# Side-chain swaps in an antibody Fv against the bromodomain of BRD2

The target was the bromo domain of human Bromodomain-containing protein 2 (BRD2).

Target sequence: GKLSEQLKHCNGILKELLSKKHAAYAWPFYKPVDASALGLHDYHDIIKHPMDLSTVKRKMENRDYRDAQEFAADVRLMFSNCYKYNPPDHDVVAMARKLQDVFEFRYAKM

Starting design: VH: QITLKESGPTLVKPTQTLTLTCTFSGFSLSTNLMVVSWIRQPPGKALEWLASINTYDDKSYNPSLKSRLTVTKDTSKNQVVLTMTNMDPVDTATYYCARVRLLALAYWGQGTLVTVSS VL: DIQMTQSPSSLSTSVGDRVTITCRASQDISNMLAWYQQKPGKAPKLLIYDASKLQSGVASRFSGSGSGTDFTFTISSLQPEDVATYFCQQMLDLIITFGQGTKLEIK

Folding the sequences together gives this model.
Amino acid sequence: GKLSEQLKHCNGILKELLSKKHAAYAWPFYKPVDASALGLHDYHDIIKHPMDLSTVKRKMENRDYRDAQEFAADVRLMFSNCYKYNPPDHDVVAMARKLQDVFEFRYAKM
Amino acid sequence: QITLKESGPTLVKPTQTLTLTCTFSGFSLSTNLMVVSWIRQPPGKALEWLASINTYDDKSYNPSLKSRLTVTKDTSKNQVVLTMTNMDPVDTATYYCARVRLLALAYWGQGTLVTVSS
Amino acid sequence: DIQMTQSPSSLSTSVGDRVTITCRASQDISNMLAWYQQKPGKAPKLLIYDASKLQSGVASRFSGSGSGTDFTFTISSLQPEDVATYFCQQMLDLIITFGQGTKLEIK
């Protein structure tokens, strides 16, 4: 039905965000932030709801998303976490903005 | 004051394996998101990218050389290591390591000339 | 893979002149293009990233423009210390390719 078609488009967007086309700026978002390995000892004090593209992919594969809005909320949560935790001039923020531009453009054209 | 320094042999014989090490100072490979790339330049010729490795050990290689290249990192030593097999005189070049920042190769080592000769 | 075609291959001009170097990508690389300066015996120095953004500490006479496939690097007023080889670089798809370079000399 219409919801199934919307989720197919969302999966297409997800595949693009994970593709090599965007890899130069997308790679920090491929996996959950490992705060202890990266020395980010305050990360989970500041970020209460971690999110990343591998988690979004798993949820899509498990059919955890009921509609496109639920999918978009997780993708936007991932970017918002990056903007919340990091100083605005940090390289990873610039990378997040580049990837979010791709996401928002594709999502708007659905 | 982040610096990168290439080290390894300056002379290798044909068919030997080259191992080069890039050592970071003023920056920890284990606690920072980063990409390190290896680039070479034959005398008087254009730059040629060889390999890159990121914090998560994702690796990328020049497709024309992929069968000969391995890139690894040793976070305990703050080093990135390039191995290139079956060296030939055409591989004579200055080899650089560089760190990506803002989606460009912003920090370069001084380079090390490797001569491949009998 | 993405080929970077740079022109001219060499250029000889006078102090104070405007210098223009072009780079064409074989496919759309958005703004993911960088420009470098390399002097003999030295490592490359990054001048421009994201096609048009000036790296910290780089003189304002250097600029870049373009997106997609066609990119331009400009020195607004050539100085003696700008004698070098200049080249472009793209990083789409995690595969890095460089232009072949433009050797810039002063008459």
């Amino acid at each position: 039905g219409k919801l199934s078609e919307q989720l197919k488009h969302c999966n297409g967007i997800l595949k693009e965000l994970l593709s090599k086309k965007h890899a130069a700026y997308a790679w920090p978002f491929y996996k959950p932030v490992d705060a202890s390995a990266l020395g980010l000892h305050d990360y989970h004090d500041i970020i209460k709801h971690p999110m990343d593209l591998s988690t979004v992919k798993r949820k899509m594969e498990n059919r955890d998303y009921r509609d496109a809005q639920e999918f978009a909320a997780d993708v936007r949560l991932m970017f918002s976490n990056c903007y919340k935790y990091n100083p605005p001039d940090h390289d990873v923020v610039a990378m997040a903005r580049k990837l979010q531009d791709v996401f928002e453009f594709r999502y708007a054209k659905m | 004051q982040i610096t990168l320094k290439e080290s390894g042999p300056t002379l290798v014989k044909p068919t030997q394996t080259l191992t080069l090490t890039c050592t970071f100072s003023g920056f920890s490979l284990s606690t920072n998101l980063m990409v390190v790339s290896w680039i070479r330049q034959p005398p008087g010729k254009a730059l040629e990218w060889l390999a890159s490795i990121n914090t998560y050990d994702d690796k990328s290689y020049n497709p024309s050389l992929k069968s000969r290249l391995t890139v690894t990192k040793d976070t305990s030593k703050n080093q990135v290591v390039l191995t290139m097999t079956n060296m030939d005189p055409v591989d004579t070049a200055t080899y650089y390591c560089a760190r990506v920042r803002l989606l460009a190769l912003a920090y370069w080592g001084q380079g090390t000339l490797v001569t491949v000769s009998s | 893979d993405i080929q970077m075609t740079q022109s001219p291959s060499s250029l000889s001009t006078s102090v104070g002149d405007r210098v223009t170097i072009t780079c064409r990508a074989s496919q759309d690389i958005s703004n993911m293009l960088a420009w470098y300066q390399q002097k003999p015996g030295k490592a490359p120095k990054l001048l421009i990233y994201d096609a048009s953004k000036l790296q910290s500490g780089v003189a304002s006479r250097f600029s870049g423009s373009g997106s997609g496939t066609d990119f331009t690097f400009t020195i607004s007023s050539l100085q003696p210390e700008d004698v070098a080889t200049y080249f472009c670089q793209q990083m789409l798809d995690l595969i890095i390719t460089f232009g072949q370079g433009t050797k810039l000399e002063i008459k």

All structures and binding outcomes described here were predicted computationally, not measured.

## The VH loops at target Trp27 and Asp91

With VH M34V in CDR-H1 (each chain is numbered sequentially), the first candidate appeared in the prediction to bind slightly more tightly than the starting design. Both methionine and valine only grazed target Trp27, so the contacts did not explain the gain, although the shorter, branched valine may have supported the loop differently. The swap was carried forward.

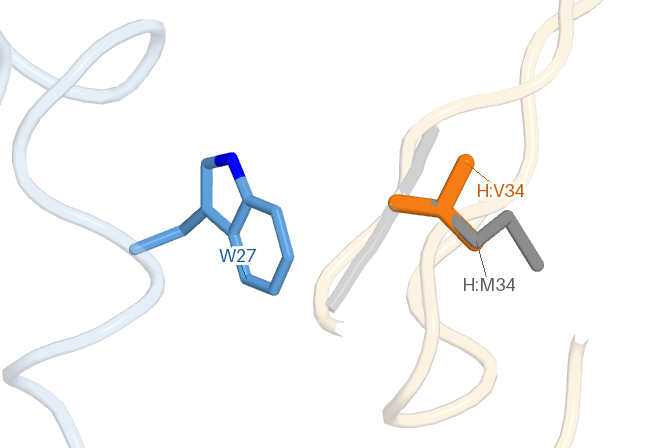
VH M34V near target Trp27, with the old side chain in gray, the new one in orange and target residues in blue. In every panel, a dashed line is a polar contact in that particular model; the text follows the consensus of the predictions, so the two can differ.

The VH R101K candidate was expected to bind on par with the best design so far. In CDR-H3, arginine had both packed against target Asp91 and formed a salt bridge with it, whereas lysine kept only the packing. VL Asp93 also lost its contact with target Lys20. Retaining a positive charge near the acid may have been enough, and Arg101 stayed for the moment.

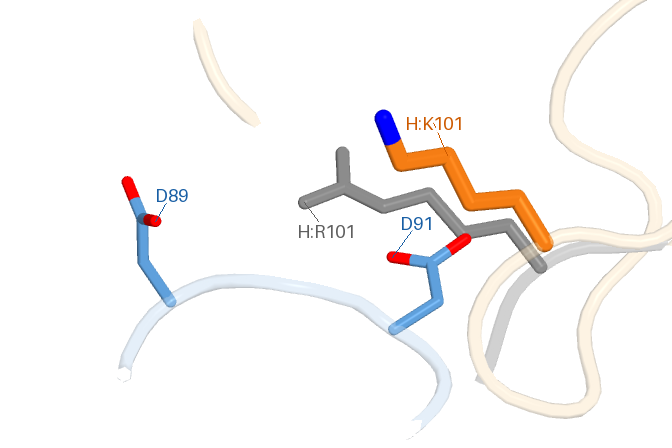
VH R101K beside target Asp89 and Asp91.

When VH L33Q was made, predicted recognition of the target deteriorated. The CDR-H1 leucine had rested against target Trp27 and Leu38, while glutamine merely brushed these and their neighbors. VH Tyr56 gained a hydrogen bond to the backbone of target Pro28, but VH Leu103 and VL Leu94 both lost their packing against target Ala24. A polar amide probably suited this hydrophobic patch poorly, and leucine was retained.

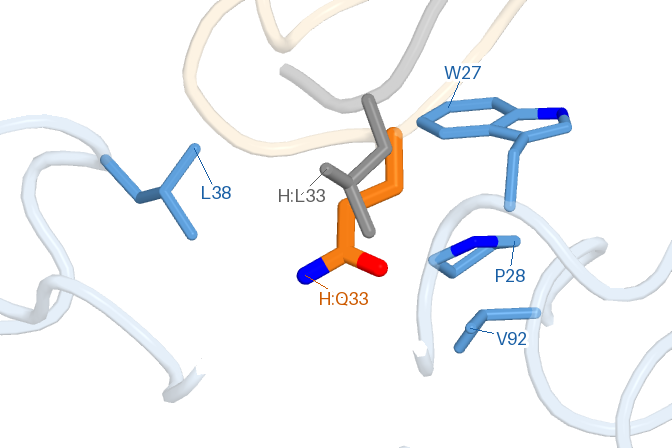
VH L33Q among target Trp27, Pro28, Leu38 and Val92.

## CDR-L3 and the target helix from Lys20

The next swap was VL D93N, and the computed verdict was that it stabilized binding. Aspartate had packed against target Lys20, whereas asparagine only skimmed Lys20 and Lys21. Elsewhere, VH Tyr56 gained a contact with target Lys31. Simple electrostatics would have favored an acid beside two lysines, so the local contacts offered no clear explanation. Asn93 was carried forward.

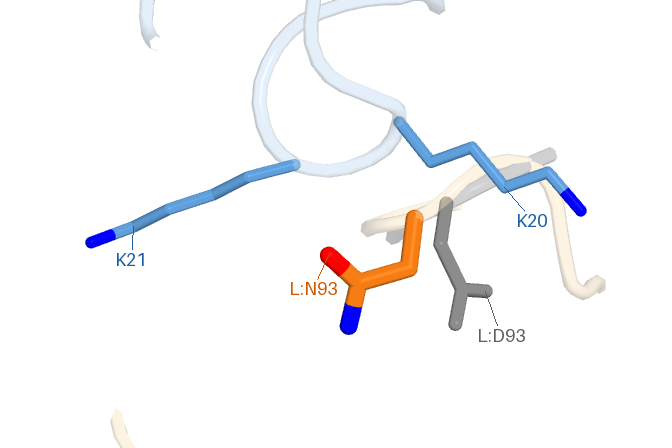
VL D93N near target Lys20 and Lys21.

Relative to the best design so far, VL L94W lowered predicted affinity. Tryptophan lay against target Ala23 and Ala24 just as leucine had. Some contacts formed elsewhere, but VH Thr55, Tyr56 and Leu103 lost their packing with target Trp27, Lys31 and Ala24, respectively. The bulky indole may have shifted how the whole Fv was seated, and the swap was dropped.

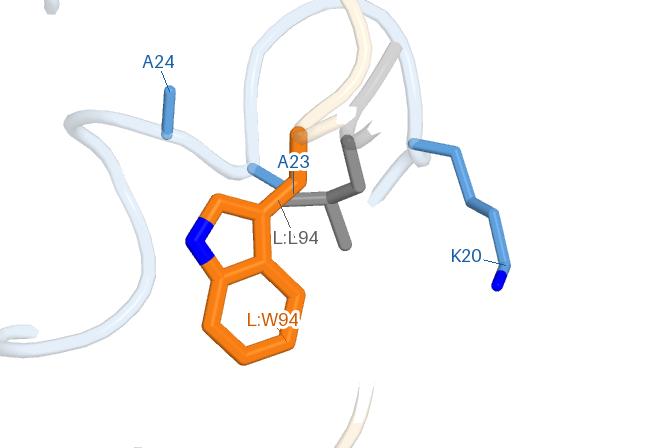
VL L94W with target Lys20, Ala23 and Ala24.

## The VH residues around target Trp27

With VH D58E in CDR-H2, the modelled binder appeared to hold the target about as tightly as before. Aspartate had grazed target Tyr30, and the longer glutamate also brushed Trp27. Changes elsewhere may have offset each other: VH Arg99 gained a salt bridge with target Asp91, for example, while VL Asn31 lost its hydrogen bond to target Lys98. VH Asp58 was kept.

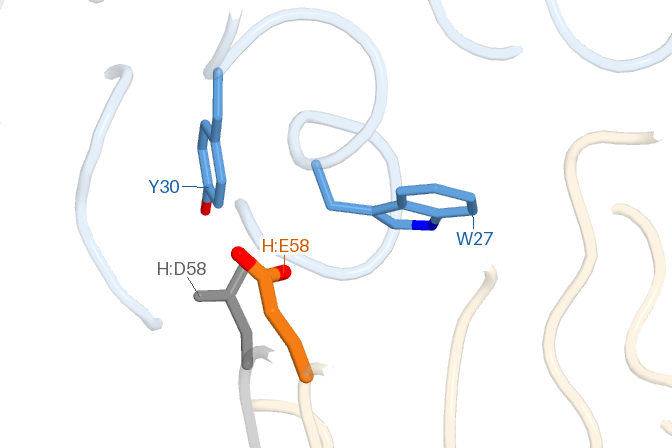
VH D58E near target Trp27 and Tyr30.

The candidate combining VH V35T and VH R101K was expected to bind slightly more strongly than the best design so far. Valine had packed against target Trp27, and threonine, similar in shape but bearing a hydroxyl, hydrogen-bonded to it. Lysine replaced arginine's salt bridge to target Asp91 with packing, and VH Thr31 gained contact with target Leu38. The earlier neutral result for R101K pointed toward the threonine, but V35T was never tried alone. Both swaps were carried forward.

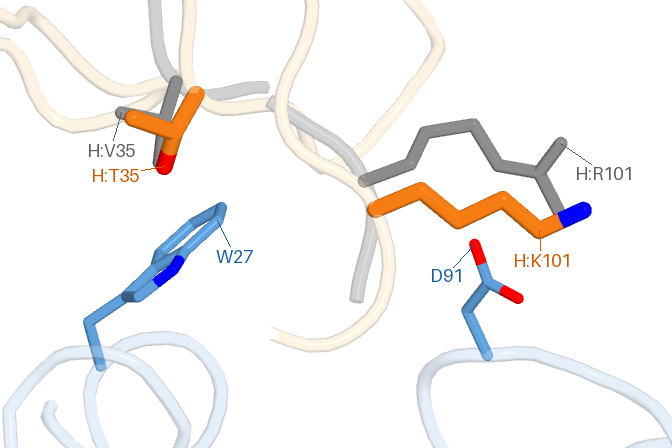
VH V35T and VH R101K with target Trp27 and Asp91.

## The VL methionines at target Ala24 and Tyr25

When VL M32L was made in CDR-L1, predicted recognition continued essentially unaltered. Methionine had lain against target Tyr25, while leucine made only glancing contact with Tyr25 and Lys98. CDR-H3 lost some packing, and VH Leu33 gained some with target Pro28, perhaps in compensation. The swap was not adopted.

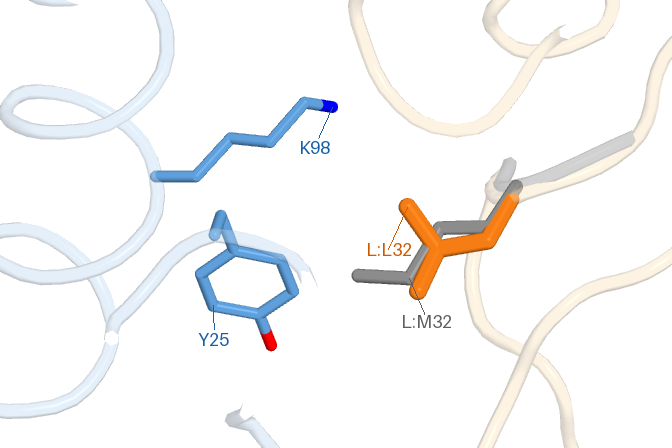
VL M32L near target Tyr25 and Lys98.

For VL M91I in CDR-L3, the computed effect on binding was neutral. Methionine had only just reached target Ala24, and isoleucine made no lasting contact with the target. VL Met32 and VH Leu102 lost packing while VH Tyr56 gained some. The marginal Ala24 contact seemed to matter little in this design, and VL Met91 remained.

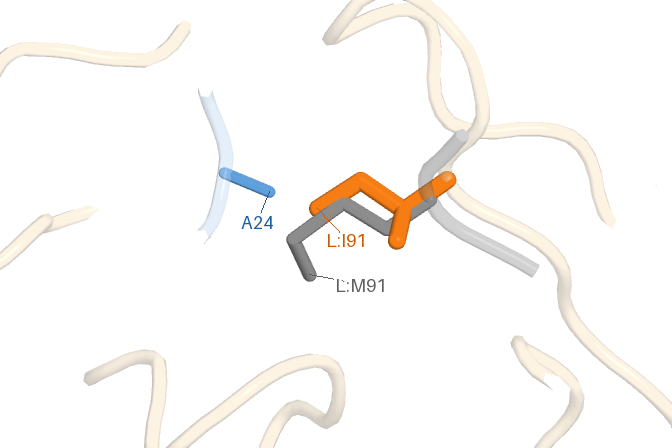
VL M91I near target Ala24.

## CDR-H2 and CDR-H3

Against the best design so far, VH Y56D sharply lowered predicted affinity. Tyrosine had packed against target Trp27, but with aspartate the binder could not be placed reliably, so its new contacts could not be interpreted. Exchanging an aromatic ring for a short, charged group probably removed important hydrophobic cover from the target's indole. Tyrosine was retained.

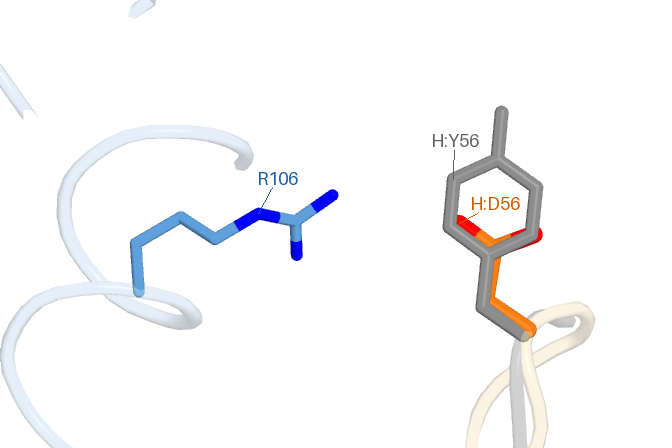
VH Y56D and target Arg106, with the old binder laid onto the new pose.

With VH L102S, the binder appeared in the prediction to bind slightly more tightly. Leucine had simply leaned on target Asp91, whereas serine hydrogen-bonded to it through both backbone and side chain. A small hydrogen-bond donor plausibly suited the carboxylate better than a hydrocarbon did. No other contacts changed, and Ser102 was carried forward.

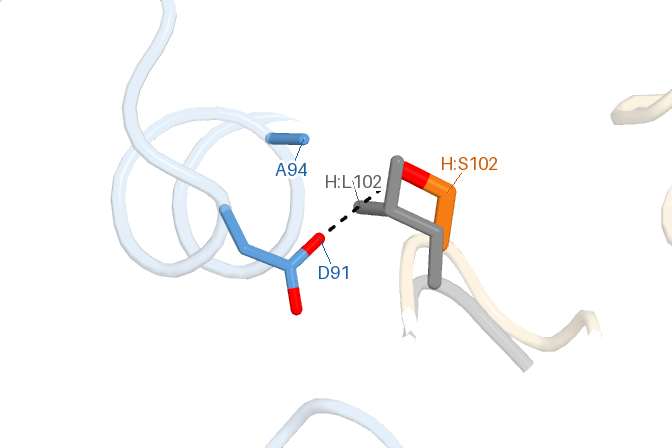
VH L102S beside target Asp91 and Ala94.

## CDR-L1 at target Tyr25

The VL M32L candidate, now built on the design with VH Ser102, was expected to bind more weakly than the best design so far. Leucine again gave up methionine's packing against target Tyr25. Although VH Leu33 gained contacts, the side-chain hydrogen bond from VH Ser102 to target Asp91 disappeared, as did the bond from VH Thr35 to target Trp27 and the packing of VL Met91 against target Ala24. The cost of this swap thus seemed to depend on its background, and methionine stayed.

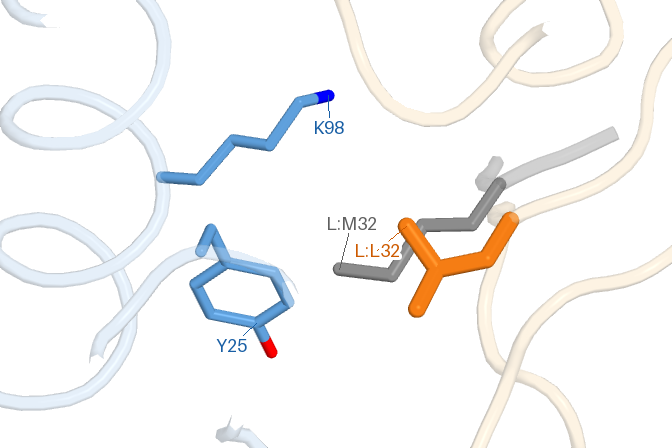
VL M32L with target Tyr25 and Lys98.

When VL M32I and VL L92D were made together, predicted recognition deteriorated. Isoleucine only brushed target Tyr25 and Lys98, and aspartate in CDR-L3 grazed target Lys21 as leucine had, forming no salt bridge. VL Asn31 gained a hydrogen bond to target Lys98, but the VH Thr35 and VL Met91 contacts were again lost. Looser packing at Tyr25 was a plausible cause, although the two swaps could not be separated. Neither was kept.

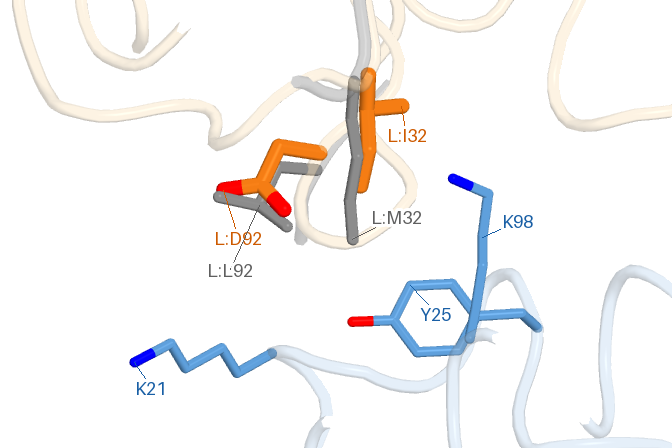
VL M32I and VL L92D with target Lys21, Tyr25 and Lys98.

## CDR-H1 and CDR-H2 at target Trp27

The next swap, VH Y56W, was computed to be neutral for binding. Tryptophan preserved tyrosine's packing against target Trp27 and extended it to Pro28, Tyr30 and Lys31, while VL Leu92 gained contact with target Tyr25. Taken with the aspartate result, this suggested that an aromatic ring mattered here but that a larger one added little. VH Tyr56 remained.

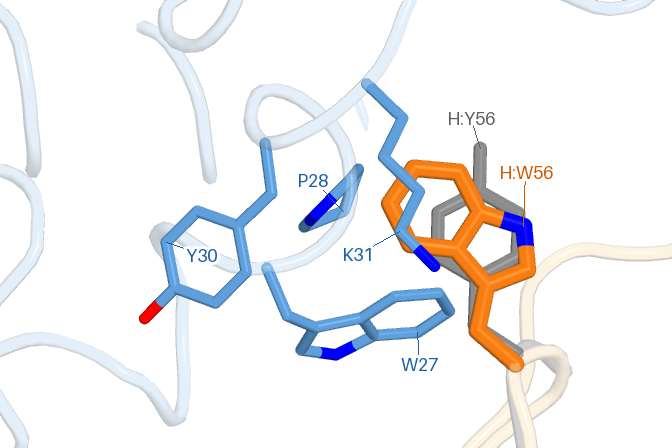
VH Y56W among target Trp27, Pro28, Tyr30 and Lys31.

With the best design so far as the baseline, VH V34M together with VL S52T lowered predicted affinity. The restored methionine grazed target Trp27 as valine had, and neither serine nor threonine in CDR-L2 touched the target consistently. The VH Thr35 hydrogen bond and VL Met91 packing were lost. The result agreed with the earlier slight preference for valine, though a contribution from S52T could not be excluded. Both swaps were discarded.

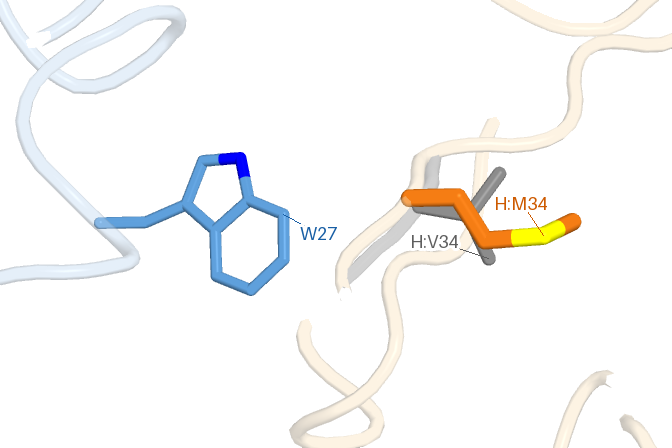
VH V34M near target Trp27.

## The VL loops and neighboring CDR-H3

With VL N93D, the modelled binder appeared to hold the target less tightly. Asparagine had skimmed target Lys20 and Lys21, and aspartate skimmed only Lys20. The VH Thr35 and VL Met91 contacts also disappeared. This reversal repeated the preference for asparagine over aspartate, still without a clear local cause, and Asn93 was retained.

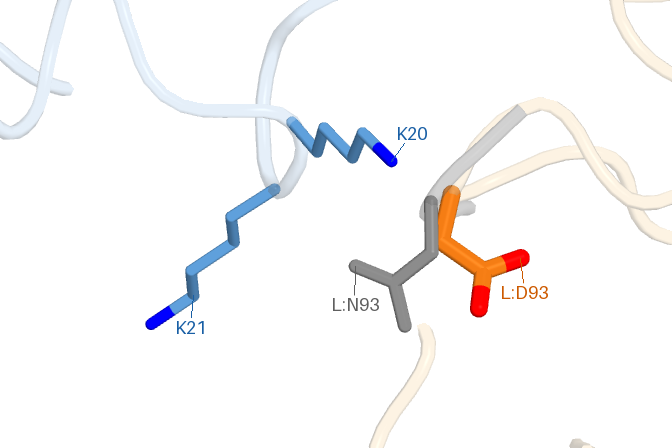
VL N93D near target Lys20 and Lys21.

The VH S102K candidate was expected to show weaker binding than the best design so far. Lysine kept the backbone hydrogen bond to target Asp91, packed against that residue and bonded to the backbone of target Asp89. However, no salt bridge replaced serine's side-chain bond. VL Asn31 gained a bond to target Lys98, while the VH Thr35 and VL Met91 contacts were lost. Lysine was probably too long to place its amine where the hydroxyl had been, and serine stayed.

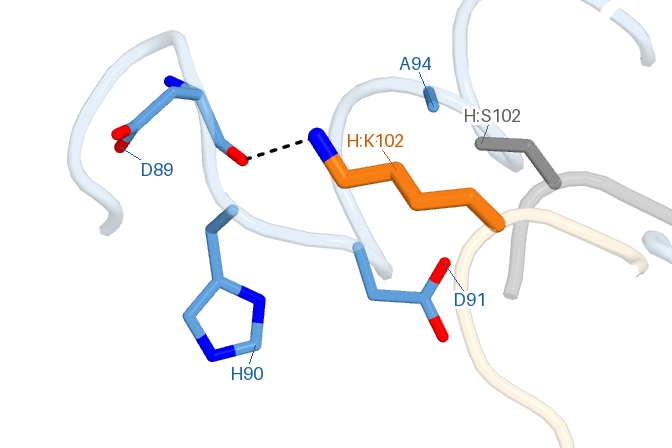
VH S102K with target Asp89, His90, Asp91 and Ala94.

When VL M32F and VL L94F were made together, predicted recognition deteriorated greatly. VL Phe32 kept methionine's packing against target Tyr25 and added Lys98, whereas VL Phe94 kept leucine's contact with target Ala24 but lost Ala23. VL Asn93 settled against target Lys21, and the VH Thr35 and VL Met91 contacts were again absent. Two rigid rings may have crowded this surface, in keeping with the L94W result, but neither swap could be blamed alone. Both were dropped.

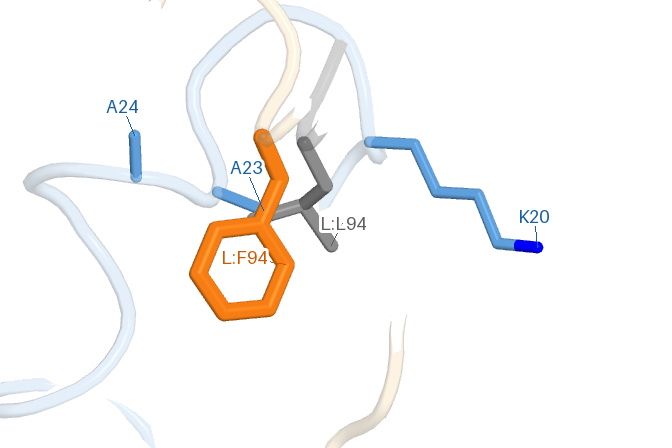
VL L94F with target Lys20, Ala23 and Ala24.

For VL N93E, the computed verdict on binding was neutral. Glutamate packed against target Lys20 and Lys21, which asparagine had only skimmed, so negative charge alone seemed not to explain aspartate's poorer showing. The VH Thr35 and VL Met91 contacts were lost here too, showing that their loss did not always bring a penalty. New packing of VH Leu33 with target Val92 and VH Tyr56 with target Pro28 may have compensated. Asparagine was kept.

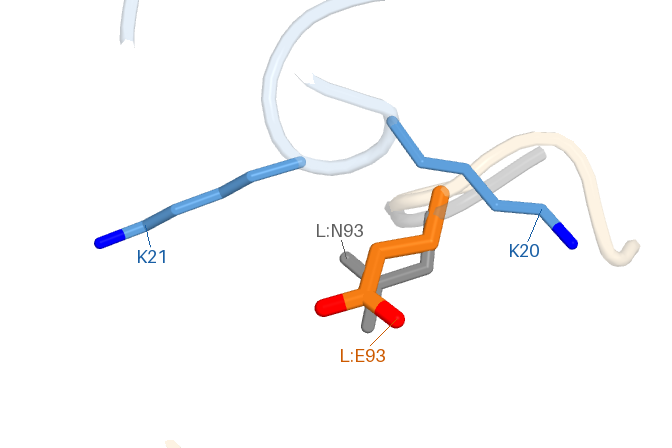
VL N93E beside target Lys20 and Lys21.

## The interface as a whole

The best design overall was the candidate that introduced VH L102S, which also carried VH M34V, V35T and R101K and VL D93N. Although most steps were slight, it was predicted to bind far better than the starting design, and its interface was modelled with confidence.

Final design: VH: QITLKESGPTLVKPTQTLTLTCTFSGFSLSTNLVTVSWIRQPPGKALEWLASINTYDDKSYNPSLKSRLTVTKDTSKNQVVLTMTNMDPVDTATYYCARVKSLALAYWGQGTLVTVSS VL: DIQMTQSPSSLSTSVGDRVTITCRASQDISNMLAWYQQKPGKAPKLLIYDASKLQSGVASRFSGSGSGTDFTFTISSLQPEDVATYFCQQMLNLIITFGQGTKLEIK

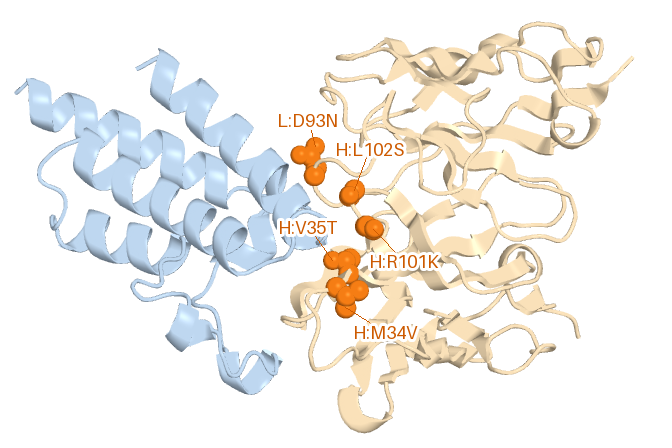
The whole final complex, with the target in pale blue, the binder in pale orange and side chains that differ from the start as orange spheres.

The predictions favored a largely hydrophobic cover for target Trp27, with leucine at VH 33, which also reached target Leu38, and tyrosine or tryptophan at VH 56. VH Thr31, Asn54 and Thr55 added packing in this region but were never varied. Valine was slightly preferred at VH 34, and a threonine that hydrogen-bonded from VH 35 was favored in combination with lysine at VH 101. At target Asp91, the preferred arrangement was that basic residue followed by a small hydrogen-bond donor, serine, at VH 102.

Across target Ala23, Ala24 and Tyr25, the favored design used flexible, nonaromatic hydrophobic side chains: VL Met32, Met91 and Leu94, together with VH Leu103. VL Asp50 formed a salt bridge with target Lys98, though neither it nor VH Leu103 was varied. Near target Lys20 and Lys21, VL 93 did better with asparagine or glutamate than with aspartate.

The predictions argued against glutamine at VH 33, lysine at VH 102, tryptophan at VL 94 and, in the final background, leucine at VL 32. They argued most strongly against replacing the aromatic ring at VH 56 with aspartate and against placing phenylalanines at both VL 32 and VL 94.